Researcher: The target is a DUF1949 domain-containing protein from Actinomycetes.

Target sequence: MPDLTLRGGVGSRVSAEIDVKRSRFLCRIVRVDTEDAARAAIDAARVEHWGARHHCSAFMVGPSGTPDQVRRSNDDGEPSGTAGRPMLEALAGRGLVDCVAVVTRYFGGTLLGAGGLVRAYSDAVLTTIDLAESRGLLVARERRELFRLALSHADAGRIEAELRQRGVLILGTTYGENAVLSIAGDDAEKLGAIVAQVTAGATELEAIGHEWVDVERESHP

Starting binder: SVEADKEAFIEMAKNAARRMLAADDDDDDGEELIIRAVIEDPPANTTLPGEAVLHKSGGKVTISFKFITIINGVESTETRTATVQ

Predicted structure:
């Protein structure tokens, strides 16, 4: 299951409101890249909706399945486990990362009970995610492997041109004793084979790490 | 476009209706959910946030939509309905 996030980078957002038994649940989801940014978005919602009793939240920062991912939730005065956890489960179930959901609730006079609250908070987040998806605002987060390729100055221009023609992503070139190409891709074996063909085996890729990037989702006609 | 925005909202509301049908099998006819999309930076010519009223009865959800479009200060209203089973 791919990780998804909001298009447009940090600070991008989408909102929806649901009314359940006259209570209003205003949900905002904000793209964030740190725990501090997530907490700032929660605080902003408190300031904007200072008259509401509850600003419940859940956030996911970092790639799924990594030990560095931060997951947090907060019931903010709702009964324990009725708001933050359902919101976090909604985010996780839809594969969202690098975002915070904040649900501001205005009490409408009708009690929902614990089960009703769980459903309402979950629905508020799910509806907002559905709106984002329907508006084309969800992108994938993908890991991209990074490489260097050292070339003689005499060969660099030709080899770079041939690699580009074969669809190899070249991020840039650094000139020093050699011309060093920075290359990215998701399949080291495939890249290695292409480089071997283009260089006639004269040099090889050096793996130098990875990065996470926003990638457009393919759609069916 | 205005029509694409309406279709996106309709699709979102249908997903919410499917969740209403999946969540509980009791016979609490009359369950109602109201959804409003929030537009934080609306363009000059816009469809205001769609409103959808979802009403569950008899194993189906009837959805009533209200759209308000303002173009050059002129307001128009459109309503639509859908059913999800």
């Amino acid at each position: 299951m791919p990780d998804l996030t909001l298009r447009g980078g940090v600070g991008s957002r989408v909102s929806a409101e649901i009314d359940v038994k006259r209570s209003r649940f205003l949900c905002r989801i904000v793209r964030v890249d740190t725990e501090d940014a997530a907490r700032a978005a929660i605080d902003a919602a408190r300031v904007e909706h200072w008259g509401a009793r509850h600003h419940c939240s859940a956030f996911m920062v970092g790639p799924s399945g990594t030990p560095d991912q931060v997951r947090r939730s907060n019931d903010d005065g709702e009964p324990s486990g009725t708001a933050g956890r359902p919101m976090l489960e909604a985010l996780a179930g839809r594969g969202l990362v690098d975002c915070v959901a904040v649900v501001t609730r205005y009490f409408g006079g009708t009690l929902l009970g614990a089960g009703g609250l769980v459903r309402a908070y979950s629905d508020a987040v799910l509806t907002t995610i559905d709106l984002a998806e329907s508006r084309g605002l969800l992108v994938a987060r993908e890991r991209r492997e990074l490489f260097r390729l050292a070339l003689s100055h005499a060969d660099a221009g030709r080899i770079e041109a041939e690699l580009r023609q074969r669809g190899v992503l070249i991020l840039g070139t650094t000139y020093g004793e050699n011309a060093v190409l920075s290359i990215a891709g998701d399949d080291a074996e495939k890249l290695g084979a292409i480089v071997a063909q283009v260089t006639a085996g004269a040099t090889e890729l050096e793996a130098i790490g990875h990065e996470w990037v926003d990638v457009e989702r393919e759609s069916h006609p | 476009s205005v029509e694409a925005d309406k279709e996106a909202f309709i699709e979102m509301a249908k997903n919410a209706a499917r969740r209403m049908l999946a969540a509980d099998d009791d016979d609490d006819d009359g369950e109602e959910l109201i959804i409003r999309a929030v537009i934080e930076d609306p363009p000059a010519n816009t469809t205001l946030p769609g409103e959808a009223v979802l009403h569950k009865s008899g194993g189906k959800v009837t959805i009533s939509f209200k759209f308000i479009t303002i173009i050059n200060g002129v307001e128009s209203t459109e309503t639509r309905t859908a059913t999800v089973q």

Modeller: All structures and binding outcomes here are computed, not measured.

Researcher: What does E11D do in the binder's first helix?

Modeller: It is predicted to bind better and becomes the working design. E11 has no lasting contact with the target, while the shorter D11 grazes target S134, and binder A8 gains contact with target R135. The helix may settle more snugly, though these small differences leave the cause uncertain.

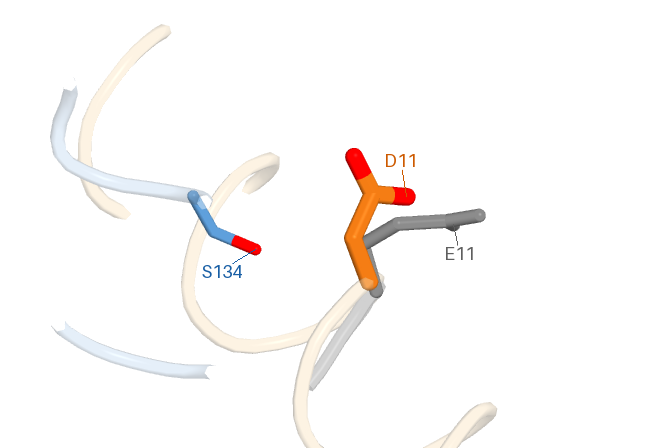
E11D beside target S134, with the old side chain in gray, the new one in orange and target residues in blue. These views use one predicted model apiece and draw its polar contacts as dashes; only those that persist from model to model count as bonds in the text.

Researcher: And R19Y, further along that helix?

Modeller: Predicted binding is far worse. R19 forms salt bridges with target D123 and D130, hydrogen-bonds to T127 and rests against L126, despite the target's positive R94 nearby. With tyrosine, the binder cannot be placed reliably. Losing the charge that pairs with those aspartates is a likely cause.

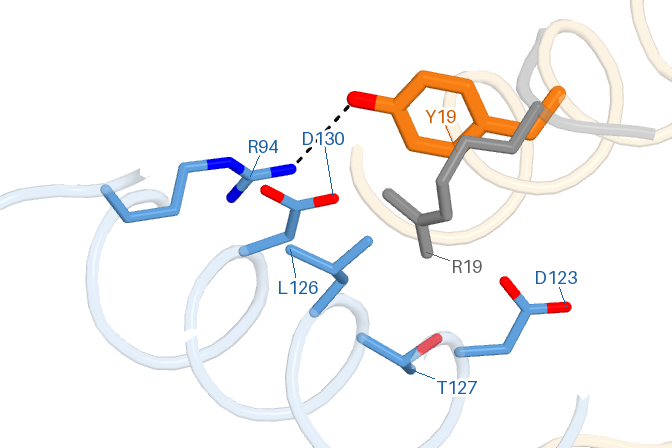
R19Y with target R94, D123, L126, T127 and D130.

Researcher: What about M12A, in the same helix?

Modeller: This design is predicted to bind better, so M12A joins E11D in the working design. Methionine touches target T127, D130 and L131; alanine keeps D130 and L131. Binder R19 also no longer sits close to target R94. A small side chain may let the helices fit together more comfortably.

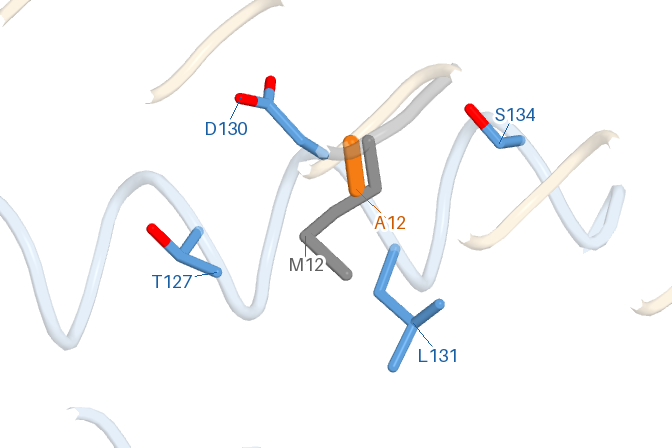
M12A with target T127, D130, L131 and S134.

Researcher: How does I34S fare, in the binder's first strand?

Modeller: Worse, by prediction. Both residues lie against target D19 and hydrogen-bond to it backbone to backbone, so the contacts don't explain the drop. Isoleucine generally suits strands better than serine, which may matter where binder and target strands pair.

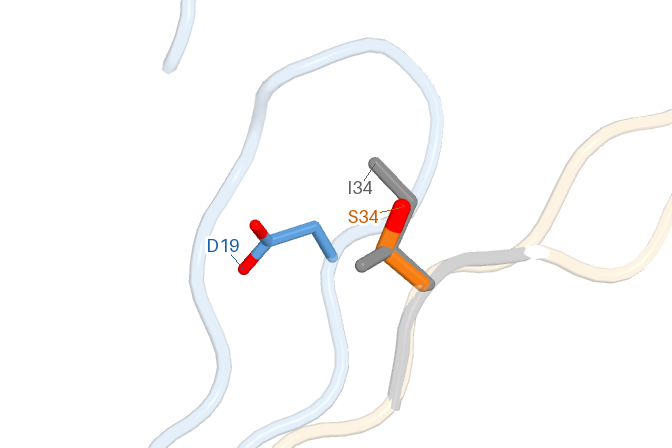
I34S with target D19.

Researcher: What happens with R19M?

Modeller: The binder is predicted to bind far worse. Methionine still reaches target L126, but the salt bridges to D123 and D130 and the hydrogen bond to T127 vanish. Arginine's length alone appears insufficient without its charged tip.

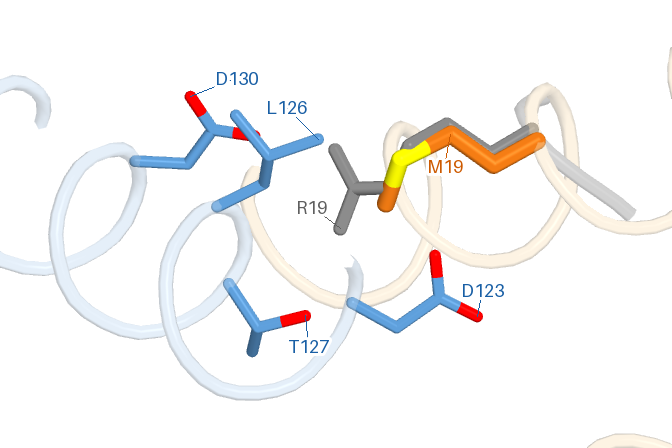
R19M with target D123, L126, T127 and D130.

Researcher: And I34N?

Modeller: It is expected to bind worse. Asparagine preserves the backbone hydrogen bond and the contact with target D19. Like serine, it is polar and less suited to a strand, so the cost may lie within the binder.

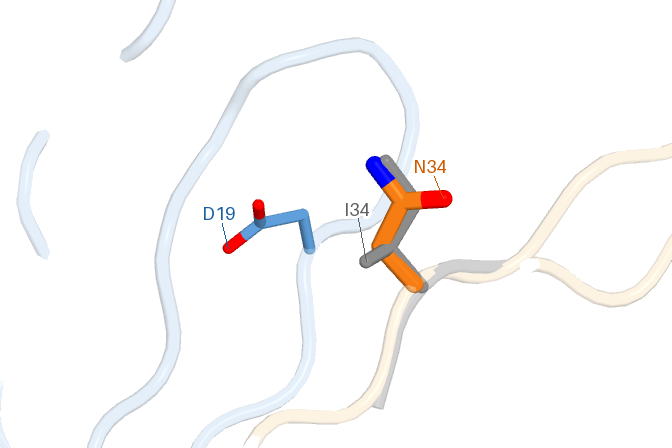
I34N with target D19.

Researcher: What about a ring there, I34Y?

Modeller: Modelled binding is worse. Tyrosine keeps isoleucine's contacts with target D19, but binder R36 loses its salt bridge to that aspartate, perhaps crowded by the ring. Tyrosine is comfortable in strands, so strand preference cannot be the whole story.

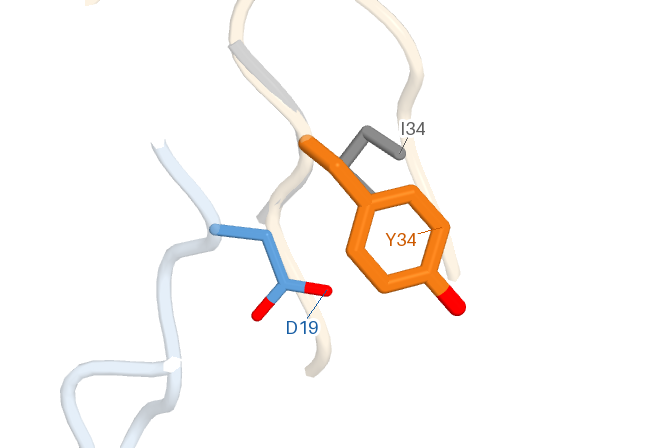
I34Y with target D19.

Researcher: Back in the helix, what does N15R do?

Modeller: Predicted binding stays about the same, and the change is not kept. Asparagine touches target D130, whereas arginine forms salt bridges with D130 and E133, and binder D11 gains a hydrogen bond to target S134. However, binder R15 and R19 both now sit near target R94, and that repulsion may cancel the gains.

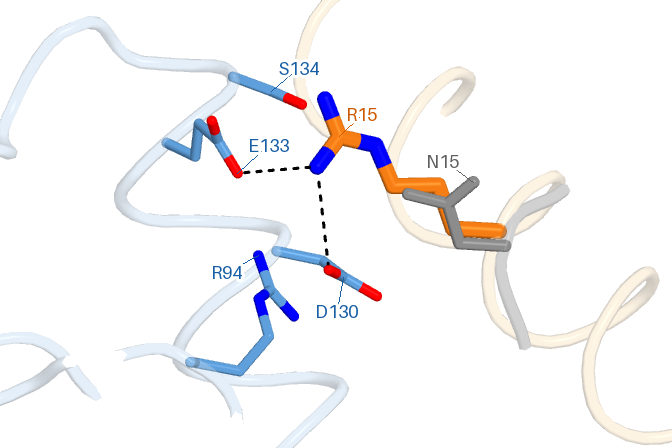
N15R with target R94, D130, E133 and S134.

Researcher: How about R19N?

Modeller: The prediction is far worse binding, with no dependable placement on the target. Asparagine can hydrogen-bond, but it is short and neutral, so it presumably cannot span target D123 and D130 as arginine does. Aromatic, nonpolar and polar replacements all point to the importance of that positive charge.

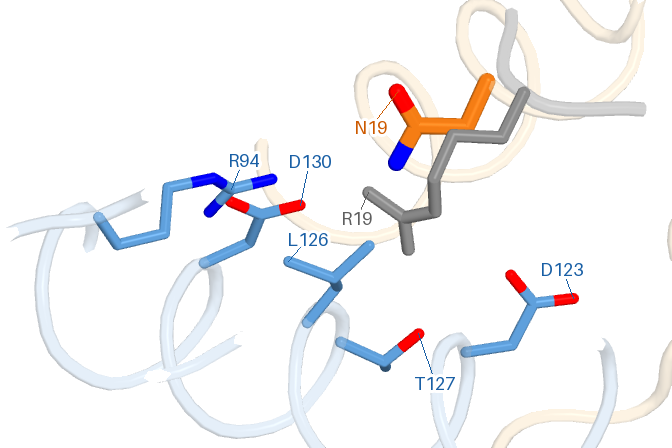
R19N with target R94, D123, L126, T127 and D130.

Researcher: What does I39V do, further along the strand?

Modeller: It makes little difference to predicted binding and is set aside. Isoleucine only brushes target R135, and the shorter valine loses that touch, while binder R19 comes near target R94 again. So light a contact probably contributes little.

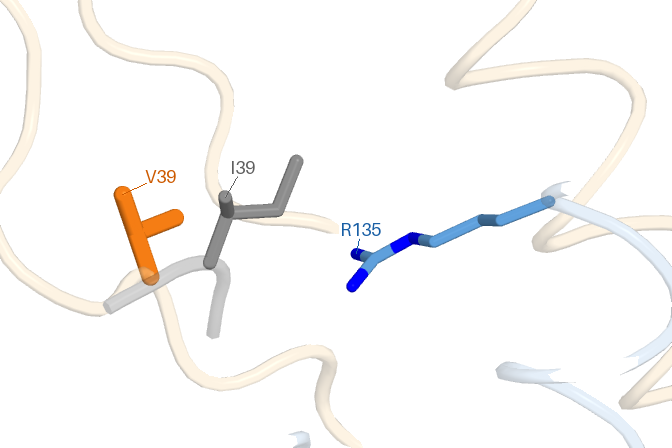
I39V with target R135.

Researcher: And the larger I39Y?

Modeller: It is predicted to bind about as well as the working design, which keeps I39. Tyrosine makes fuller contact with target R135, to no evident benefit. The position seems tolerant of size.

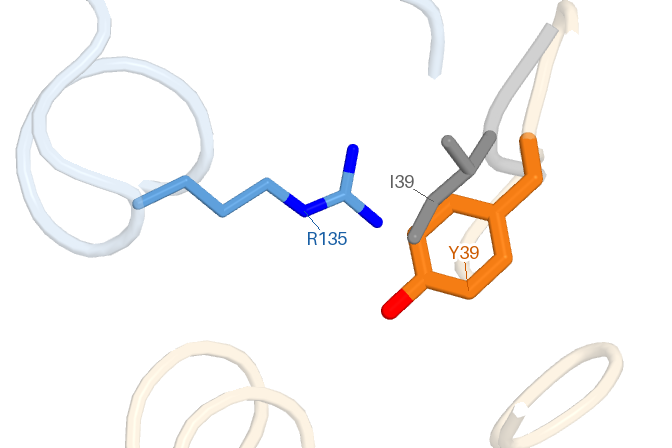
I39Y with target R135.

Researcher: What comes of R36Y, in the middle of the strand?

Modeller: That design is predicted to bind worse. Arginine forms salt bridges with target E17 and D19. Tyrosine lies against both and keeps the backbone hydrogen bond to E17, but has no charge to offer them. Binder I34 also loses its packing against target D19. This acidic edge appears to prefer a positive partner.

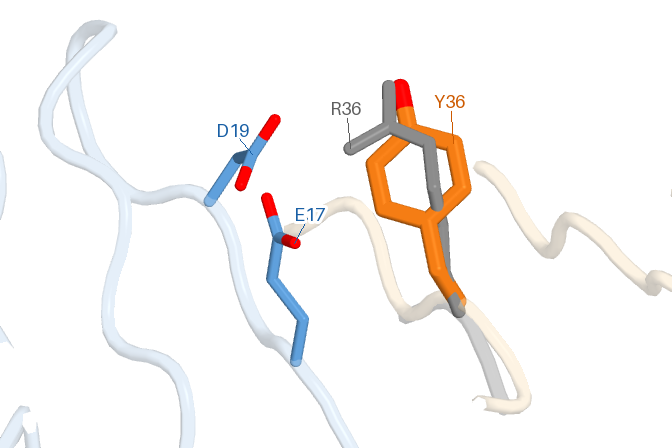
R36Y with target E17 and D19.

Researcher: And E40P, toward the strand's end?

Modeller: Binding is predicted to be worse. Glutamate forms salt bridges with target R13 and R28 and a hydrogen bond with S15, while proline holds no stable contact. Proline also lacks a backbone NH and can distort a strand, so either lost contacts or altered shape could be responsible.

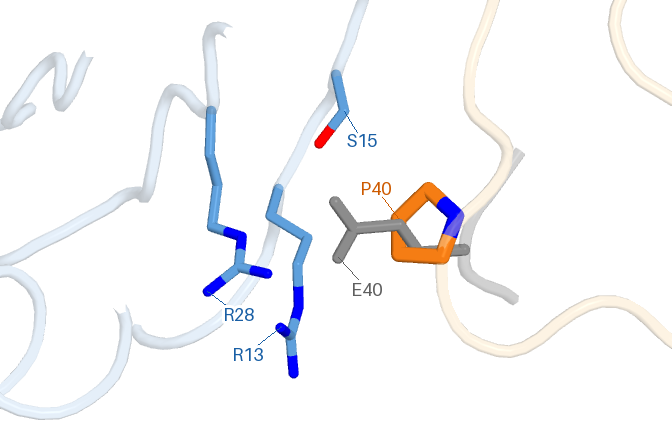
E40P with target R13, S15 and R28.

Researcher: What about I34W?

Modeller: It too is expected to bind worse. The backbone hydrogen bond and contact with target D19 persist, leaving no clear explanation at the interface. Taken with tyrosine, it suggests that bulky rings fit poorly here.

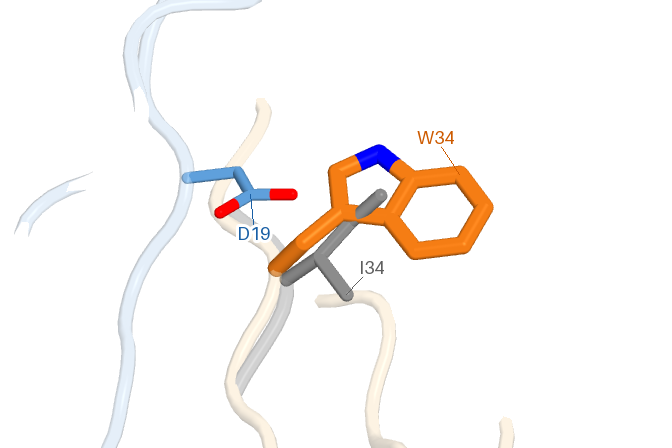
I34W with target D19.

Researcher: How does P43A fare, in the loop after the strand?

Modeller: It is predicted to bind better and enters the working design alongside E11D and M12A. Neither proline nor alanine makes lasting contact with the target. Binder A37 gains contact with target A16, while binder E40 loses its interactions with target R13 and S15. A more flexible loop may let the strand reseat, though the contacts alone don't account for the gain.

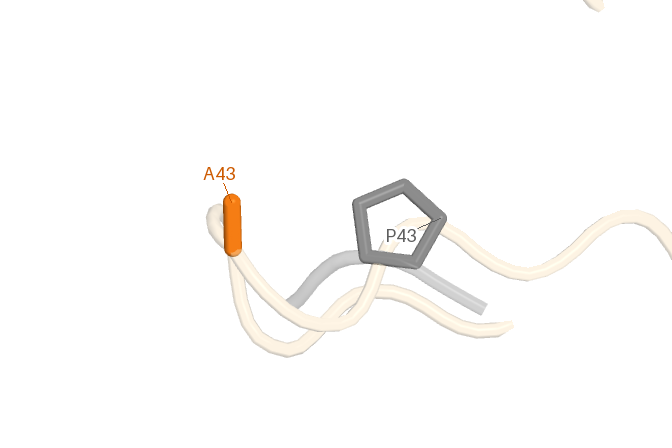
P43A, with the old binder laid onto the new pose and no target residue close enough to draw.

Researcher: And I34M?

Modeller: Predicted binding is essentially unchanged, so I34 stays. Methionine retains the backbone hydrogen bond to target D19 but no longer packs against it, and binder R36 comes near the target's positive R24. Since small polar residues and rings both fare worse, the position may favor a medium-sized nonpolar side chain for reasons beyond touching D19.

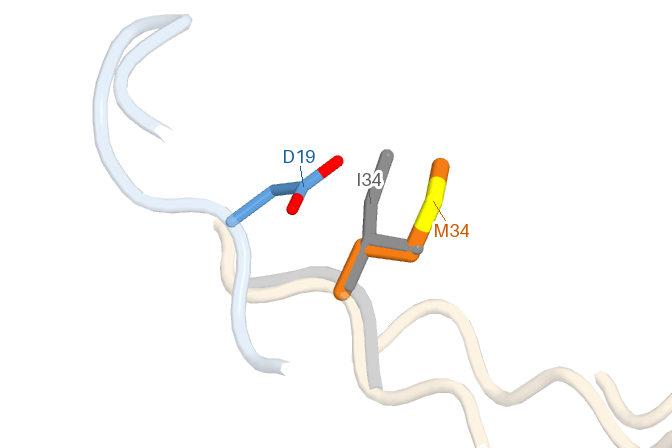
I34M with target D19.

Researcher: Which design comes out best overall?

Modeller: E11D+M12A+P43A, which is predicted to bind far better than the start and has a confidently modelled interface.

Final binder: SVEADKEAFIDAAKNAARRMLAADDDDDDGEELIIRAVIEDPAANTTLPGEAVLHKSGGKVTISFKFITIINGVESTETRTATVQ

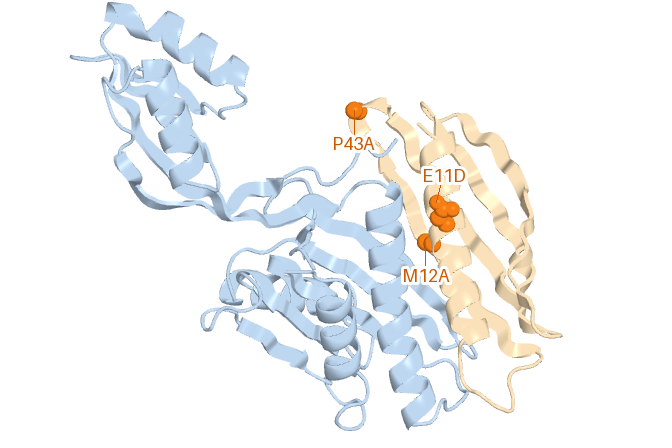
The final complex, with the target in pale blue, the binder in pale orange and the side chains that differ from the start as orange spheres.

Researcher: What does this target want from a binder?

Modeller: The predictions favor a helix lying along the target's helix from D123 to R135, and a strand pairing with its edge at E17 and D19.

On the binder's helix, they most strongly favor arginine at 19, bridging target D123 and D130. Alanine is preferred to methionine at 12, facing target D130 and L131, and aspartate to glutamate at 11. Extra positive charge at 15, near target R94, brings no predicted gain.

On the binder's strand, positions 34 and 36 supply backbone hydrogen bonds. The predictions favor isoleucine or methionine at 34, and arginine at 36 to meet the target's acidic side chains. Position 39 tolerates smaller and larger residues, and alanine is preferred to proline in the loop at 43. Binder L33 and I35 touch target I18 and T127, and binder D25 and E31 pair with target R119, though no change tests them.

The predictions argue against removing the charge at binder positions 19 or 36, placing small polar or aromatic residues at 34, and putting proline at 40.